Q: What are the two sequences?

A: The target is a Halomonas transglycosylase SLT domain-containing protein, possibly just one domain of it: MIALPDCAIEIADYYQVPIEIVAAVRQQESGSRGQSVGRIGPNKNGTYDLGAMQVNTWWLDPQTNRNHLQQWGITERELLENECTNIAVGTWILYDNITRYGEWEAALAAYNAGSPDSPVGQQYANEVLSILGDQYQ

The starting minibinder has 73 residues: MEETKEEKIERLKAIKETIVKIIKILEELIKDLSENGDEDSEEAKILKKIFNEFFLIFLFVFVQINKLEYEIS

Folding the sequences together gives this model.
Amino acid sequence: MIALPDCAIEIADYYQVPIEIVAAVRQQESGSRGQSVGRIGPNKNGTYDLGAMQVNTWWLDPQTNRNHLQQWGITERELLENECTNIAVGTWILYDNITRYGEWEAALAAYNAGSPDSPVGQQYANEVLSILGDQYQ
Amino acid sequence: MEETKEEKIERLKAIKETIVKIIKILEELIKDLSENGDEDSEEAKILKKIFNEFFLIFLFVFVQINKLEYEIS
Repeated sequence: MIALPDCAIEIADYYQVPIEIVAAVRQQESGSRGQSVGRIGPNKNGTYDLGAMQVNTWWLDPQTNRNHLQQWGITERELLENECTNIAVGTWILYDNITRYGEWEAALAAYNAGSPDSPVGQQYANEVLSILGDQYQ
Repeated sequence: MEETKEEKIERLKAIKETIVKIIKILEELIKDLSENGDEDSEEAKILKKIFNEFFLIFLFVFVQINKLEYEIS
């Protein structure tokens, strides 16, 4: 399991998102080496995935997201360059998903695919949860 | 007199702690409504919306503190 900075522990505790889920998502998104993967894309819808938690630029777009983060000073550059900000945003998205869908399998599927019902997202959720299973071994 | 970055960080940390207290109060009010069978009431819906807005505000304040601490490190 990839190590997280202290700021991630604080934010995960605050949002009541299990730190092990945050760590597993970071590992899945940044790979087993624990490095930021930078700006990845474009995806088919023209968005990019940013940094350690691969935060999607959808969250920054005022036309597609009523709670767009740029109005709060959270920019693409900040998400790429500040690991603590990146992980905090990713953790907030996980919180938003778990409150909406009620189960971590669904919340993780939505993190990847925008919906708990996508087979691609469901496979992503299985991969993240398998990282937790490896941790117990 | 212009506020230093260190003074601004301290003020923002105090704001963050106040937000945490507000969130805990909202959480208790929402829990009370649920225990009384009022979880579908308009009051409960409004409180849950306000609760979620404070969680977003917390994220913003947290990010501003990190940004300033990074600048002075």

Q: What is the site like?

A: It is largely helical. The target offers aromatic Y14, Y15, W72, W92 and Y95, aliphatic I11, L69, I74 and A88, and acidic E10, E78 and E81. All structures and binding effects here are computed rather than measured, and may be mistaken.

Q: The starting binder is the template, meaning the best design so far. What does N66R do in its second helix?

A: It is predicted to be deleterious. Neither template nor mutant has a reliable placement on the target, so contacts cannot explain why.

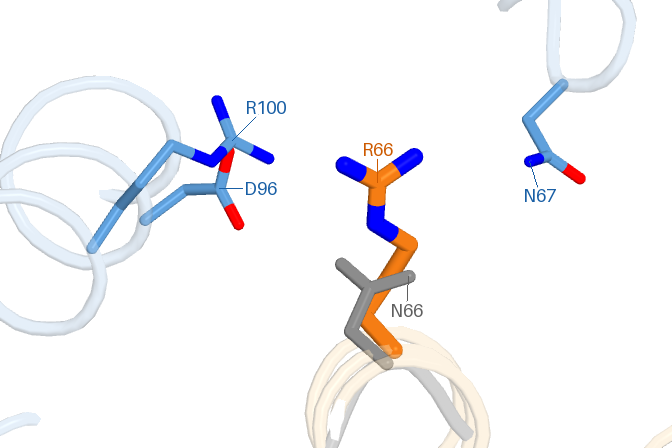
N66R near target N67, D96 and R100, with the old binder overlaid on the new pose, the old side chain gray, the new orange and target residues blue. The close-ups each come from a single predicted structure, whose polar contacts are dashed; the text counts only contacts that most of the models share.

Q: And F60W, in the same helix?

A: This mutant is a poorer predicted binder. The ring is larger, but the binding mode remains uncertain.

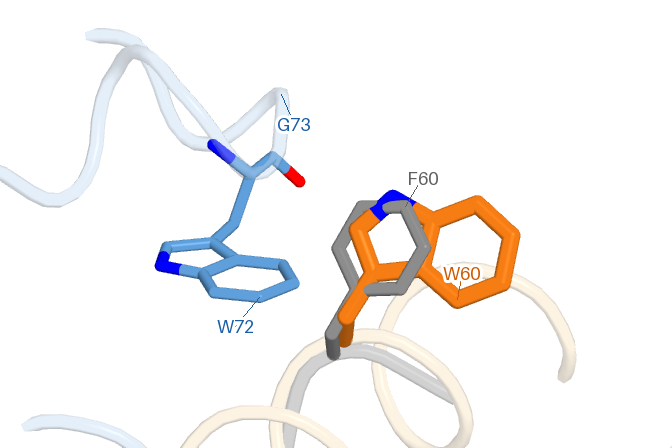
F60W with target W72 and G73.

Q: What about E53L/F60D/F62L?

A: The combination is expected to hurt. It moves a negative charge along helix 2 and removes two rings, again without a dependable pose.

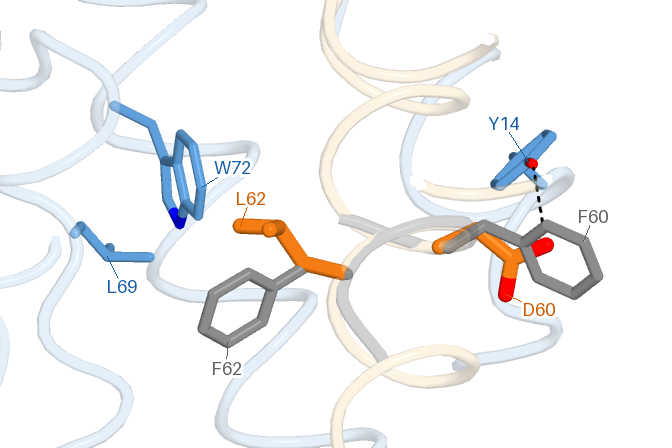
F62L and F60D with target Y14, L69 and W72, the old binder overlaid on the new pose.

Q: How does L56V/F60L/F62I fare?

A: It is computed to be unfavorable. All three side chains shrink and stay hydrophobic, and the placement is still unresolved.

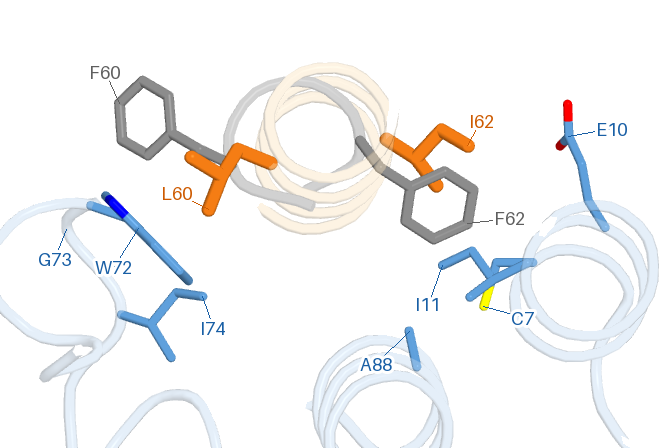
F62I and F60L with target C7, E10, I11, W72, I74 and A88.

Q: What does N66H do?

A: It is predicted to be neutral. The histidine rests against target C84, but that contact brings no clear advantage, and the starting design remains the template.

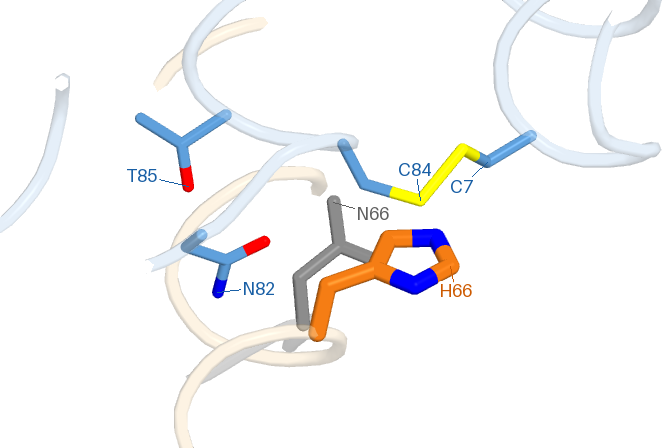
N66H with target C7, N82, C84 and T85.

Q: And F55D, in helix 2?

A: It is predicted to improve binding greatly, and becomes the template. The binder now has a defined pose, with D55 hydrogen bonding to target Y14 and Y95, nestling against Y15 and Y95, and making a backbone hydrogen bond with Y15. Tyrosine hydroxyls can donate to a carboxylate but not comparably to a phenyl ring, so aspartate probably fixes the position of an otherwise greasy helix.

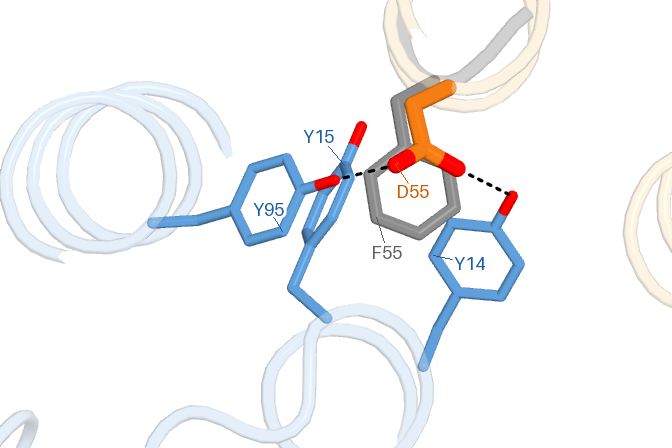
F55D with target Y14, Y15 and Y95.

Q: What about F58Y, one turn along?

A: It is computed to be neutral and is not kept. Either ring lies against target I11 and Y14, and the added hydroxyl gains no hydrogen bond to the target.

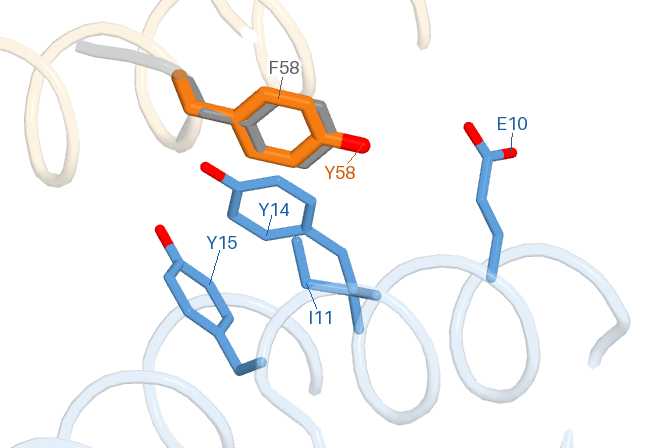
F58Y with target E10, I11, Y14 and Y15.

Q: How does I23Y/F60D do, with a mutation in each helix?

A: The pair is expected to make little difference. Y23 makes fuller contact with target Y14 than isoleucine does, while D60 keeps target W72 but loses L69 and I74. Hydrogen bonds appear from binder E27 to target Q16, and through the backbone from binder F54 to target Y14. Gains and losses may cancel.

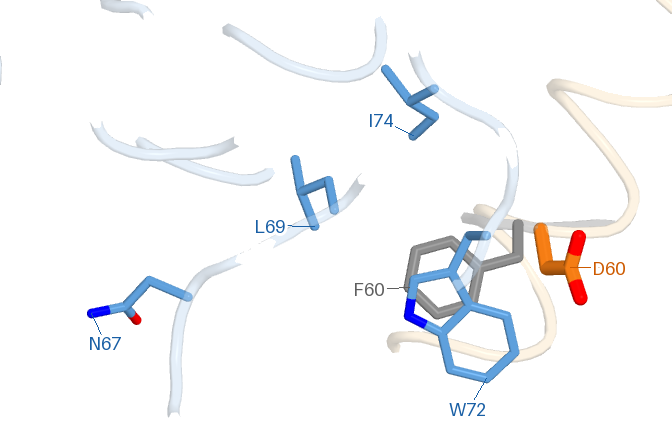
F60D with target N67, L69, W72 and I74.

Q: And F62W?

A: It is predicted to be neutral. Tryptophan keeps the contacts with target C7, E10, I11 and A88 and adds a hydrogen bond to E10. Binder F58 loses target I11, however, which may offset that gain.

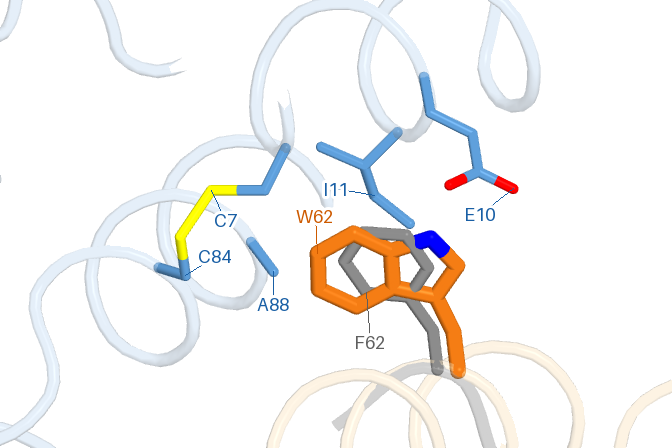
F62W with target C7, E10, I11, C84 and A88.

Q: What does K16H do in helix 1?

A: It is predicted to impair binding. Lysine forms a salt bridge with target E10, which the shorter, mostly uncharged histidine only grazes. Binder I23 replaces V20 against target Y14, and binder Q64 gains a hydrogen bond to the target W72 backbone, but these apparently cannot make up for the lost charge pair.

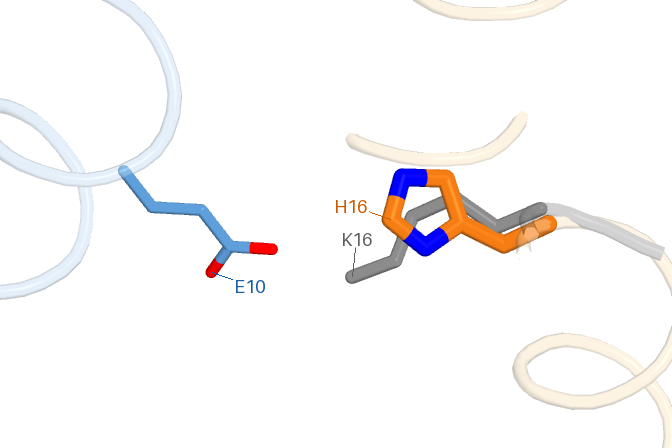
K16H with target E10.

Q: What about L59Y, in helix 2?

A: The mutant is a poorer predicted binder. Leucine sits against target A88 and W92. Tyrosine reaches I11, Y15, W72 and W92 and hydrogen bonds to the backbone of A88 and V89, while binder Y70 gains a bond to the target E81 backbone. But binder D55 loses target Y95 and its backbone bond with Y15. The bulkier ring seems to buy contacts by disturbing a more valuable anchor.

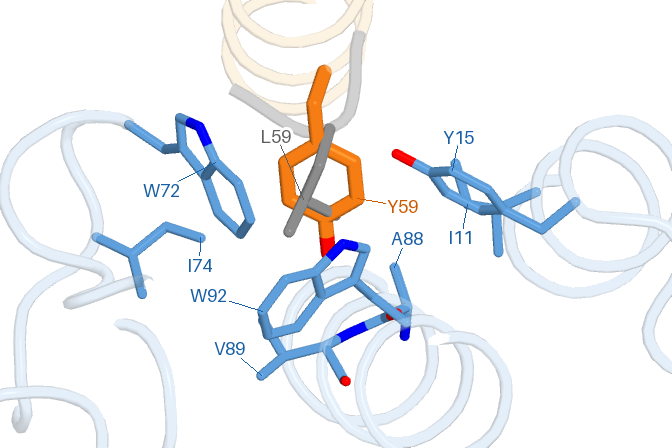
L59Y with target I11, Y15, W72, A88, V89 and W92.

Q: And K16R/F51L/L56E?

A: This set is computed to be strongly unfavorable. In the template, K16 pairs with target E10, F51 brushes Y95, and L56 lies against N67 and W92. The mutant has no trustworthy pose. A charge beside target W92 is a plausible cause, but no mutation is isolated.

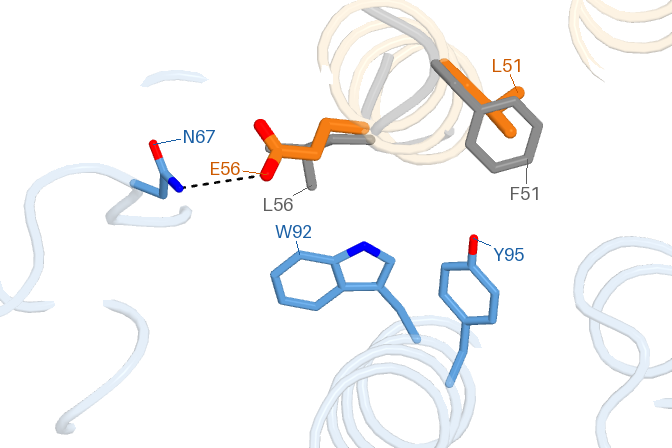
L56E and F51L with target N67, W92 and Y95.

Q: How does N66F fare?

A: It is expected to hurt. Asparagine lightly meets target C7, N82 and C84, whereas phenylalanine presses against both cysteines, and binder F58 gains target Y15. The added contacts do not explain the decline.

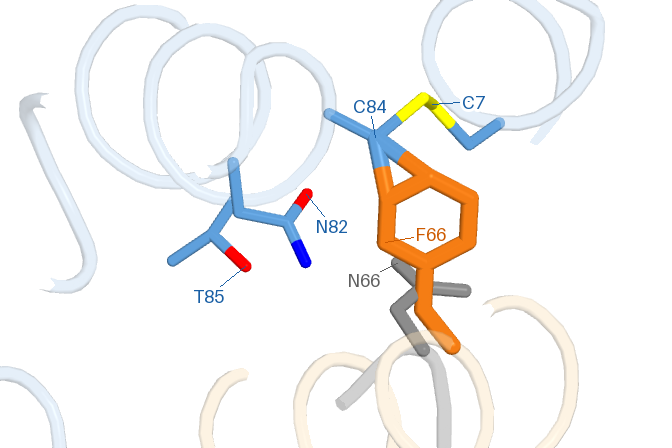
N66F with target C7, N82, C84 and T85.

Q: What about L56M/F62I/K67P?

A: It is a much poorer predicted binder. The pose becomes uncertain, and with it the contacts of L56 with target N67 and W92, F62 with the patch around I11, and K67 with E78. Proline lacks the backbone NH that a helix uses, making it a suspect, though the other mutations may contribute.

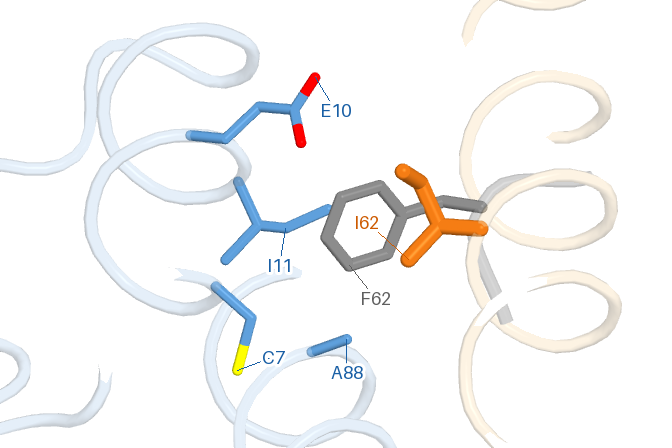
F62I with target C7, E10, I11 and A88.

Q: And L56Y/F58Y/F60I?

A: It is predicted to be highly beneficial and becomes the template. Y56 keeps target W92, extends to L69 and W72, and hydrogen bonds to W72 and the N67 backbone. Y58 retains target I11 and Y14, while I60 keeps W72 but gives up L69 and I74. Binder Q64 and Y70 gain hydrogen bonds to the backbone of target W72 and E81, respectively.

Since F58Y alone is neutral, Y56 looks the likeliest contributor, offering a ring and a polar tip to a site with both kinds of partner. Its effect cannot be separated from that of I60, though.

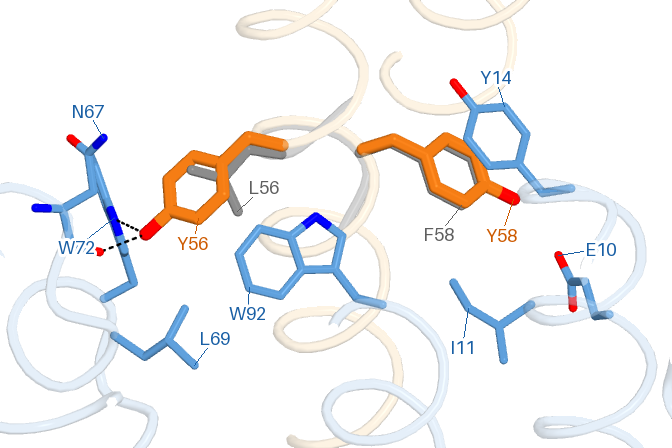
L56Y and F58Y with target I11, Y14, N67, L69, W72 and W92.

Q: What does Y56L/Y58F/F62Y do?

A: It is predicted to be deleterious. L56 contacts only target W92, losing the tyrosine's hydrogen bonds. F58 adds target Y15, Y62 hydrogen bonds to the C7 backbone, and binder I23 settles against target Y14. A decline despite these gains fits an important role for Y56, without proving it.

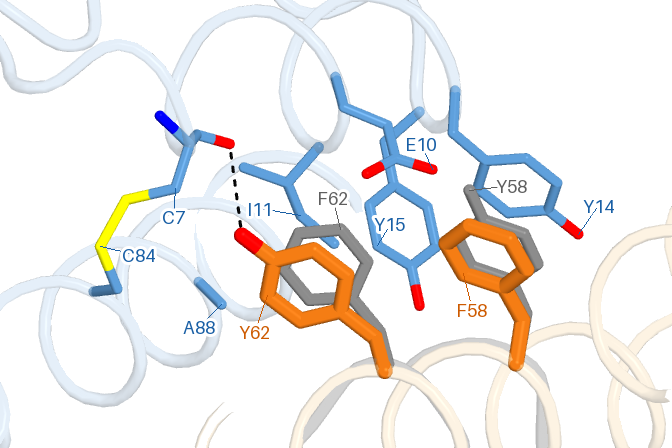
F62Y and Y58F with target C7, E10, I11, Y14, Y15 and A88.

Q: And F62V?

A: It is computed to be neutral, so F62 stays. Valine keeps only target I11. Binder L59 gains target V89, while binder Y70 loses N82 and its bond to E81. A large ring at position 62 appears dispensable in this template.

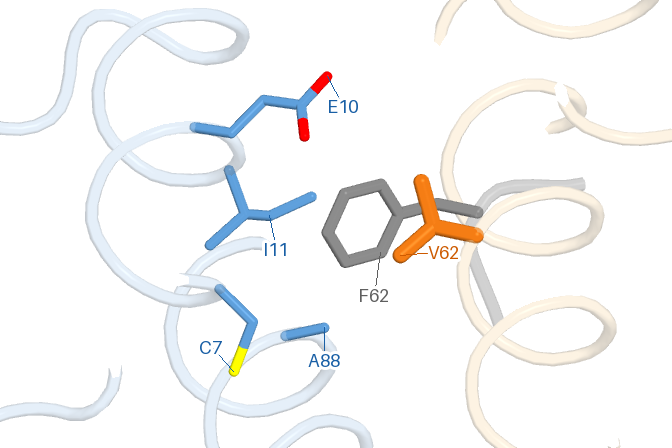
F62V with target C7, E10, I11 and A88.

Q: What about I23T/L47F?

A: The pair is expected to help and is carried forward. In helix 1, threonine turns a glancing contact with target Y14 into a hydrogen bond. Position 47, in helix 2, has no consistent target contact either way. The new hydroxyl is the more direct explanation, but F47 could act within the binder.

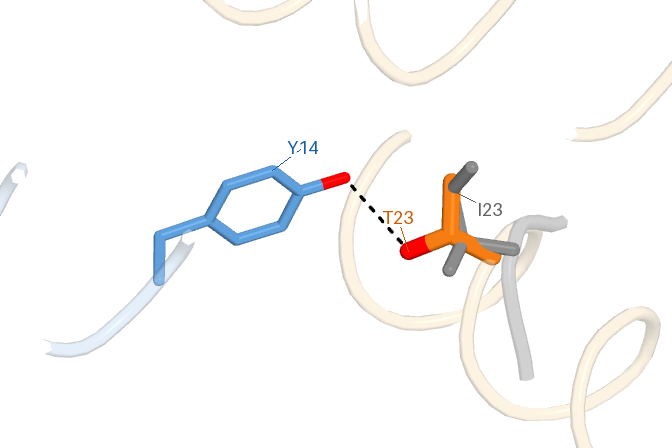
I23T with target Y14.

Q: How does F51K/Q64R fare?

A: It is predicted to be neutral and is not adopted. K51 hydrogen bonds to target Y95, which phenylalanine only skims, but R64 loses the bond to the W72 backbone. Binder K67 and Y70 also lose their bonds to the backbone of target G73 and E81. The gain at one end of the interface may balance losses at the other.

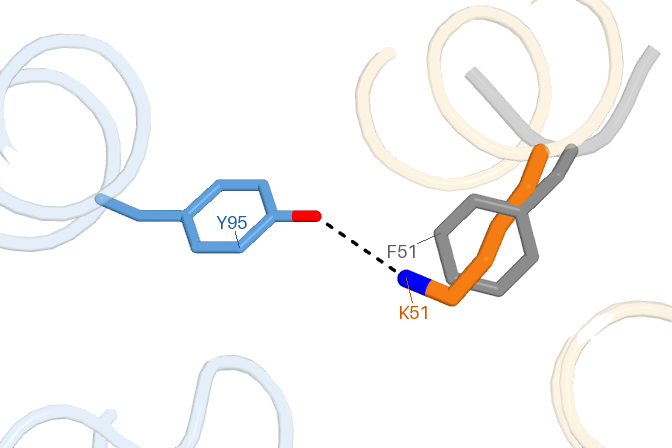
F51K with target Y95.

Q: Which design is best overall?

A: The one carrying I23T/L47F/F55D/L56Y/F58Y/F60I, a far better predicted binder than the start, with a confidently modelled interface: MEETKEEKIERLKAIKETIVKITKILEELIKDLSENGDEDSEEAKIFKKIFNEFDYIYLIVFVQINKLEYEIS

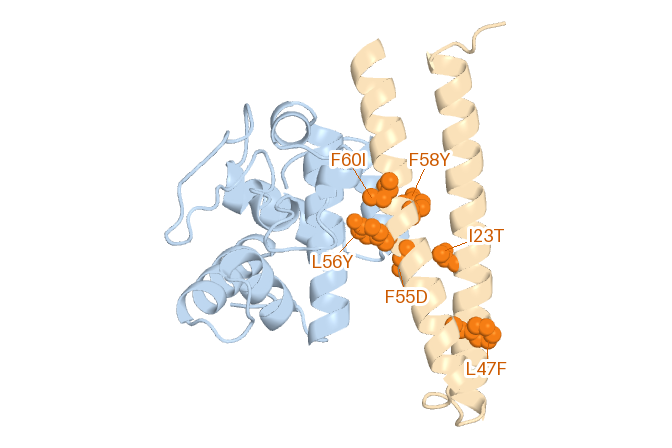
The final complex, with the target pale blue, the binder pale orange and side chains that differ from the start as orange spheres.

Q: What does this target want from a binder?

A: The predictions favor a hydrophobic helix face held in place by polar anchors. The clearest is aspartate at binder position 55, among target Y14, Y15 and Y95. Tyrosine at 56 appears to suit target N67, L69, W72 and W92. Leucine at 59 fits against target A88 and W92, and either phenylalanine or tyrosine at 58 covers I11 and Y14. Position 62 accepts hydrophobic side chains of quite different sizes.

From helix 1, the predictions favor lysine at 16 for target E10 and probably a small hydroxyl at 23 for target Y14. Along helix 2, binder I60 and V63 add nonpolar contact, while Q64, K67 and Y70 hydrogen bond to the target backbone.

They disfavor histidine at 16, tyrosine at 59, and phenylalanine or arginine at 66, though the arginine result comes without a reliable pose. Glutamate at 56 and proline at 67 are suspect only as parts of combinations. Extra contacts are not expected to help when they cost the D55 hydrogen bonds or the K16 salt bridge.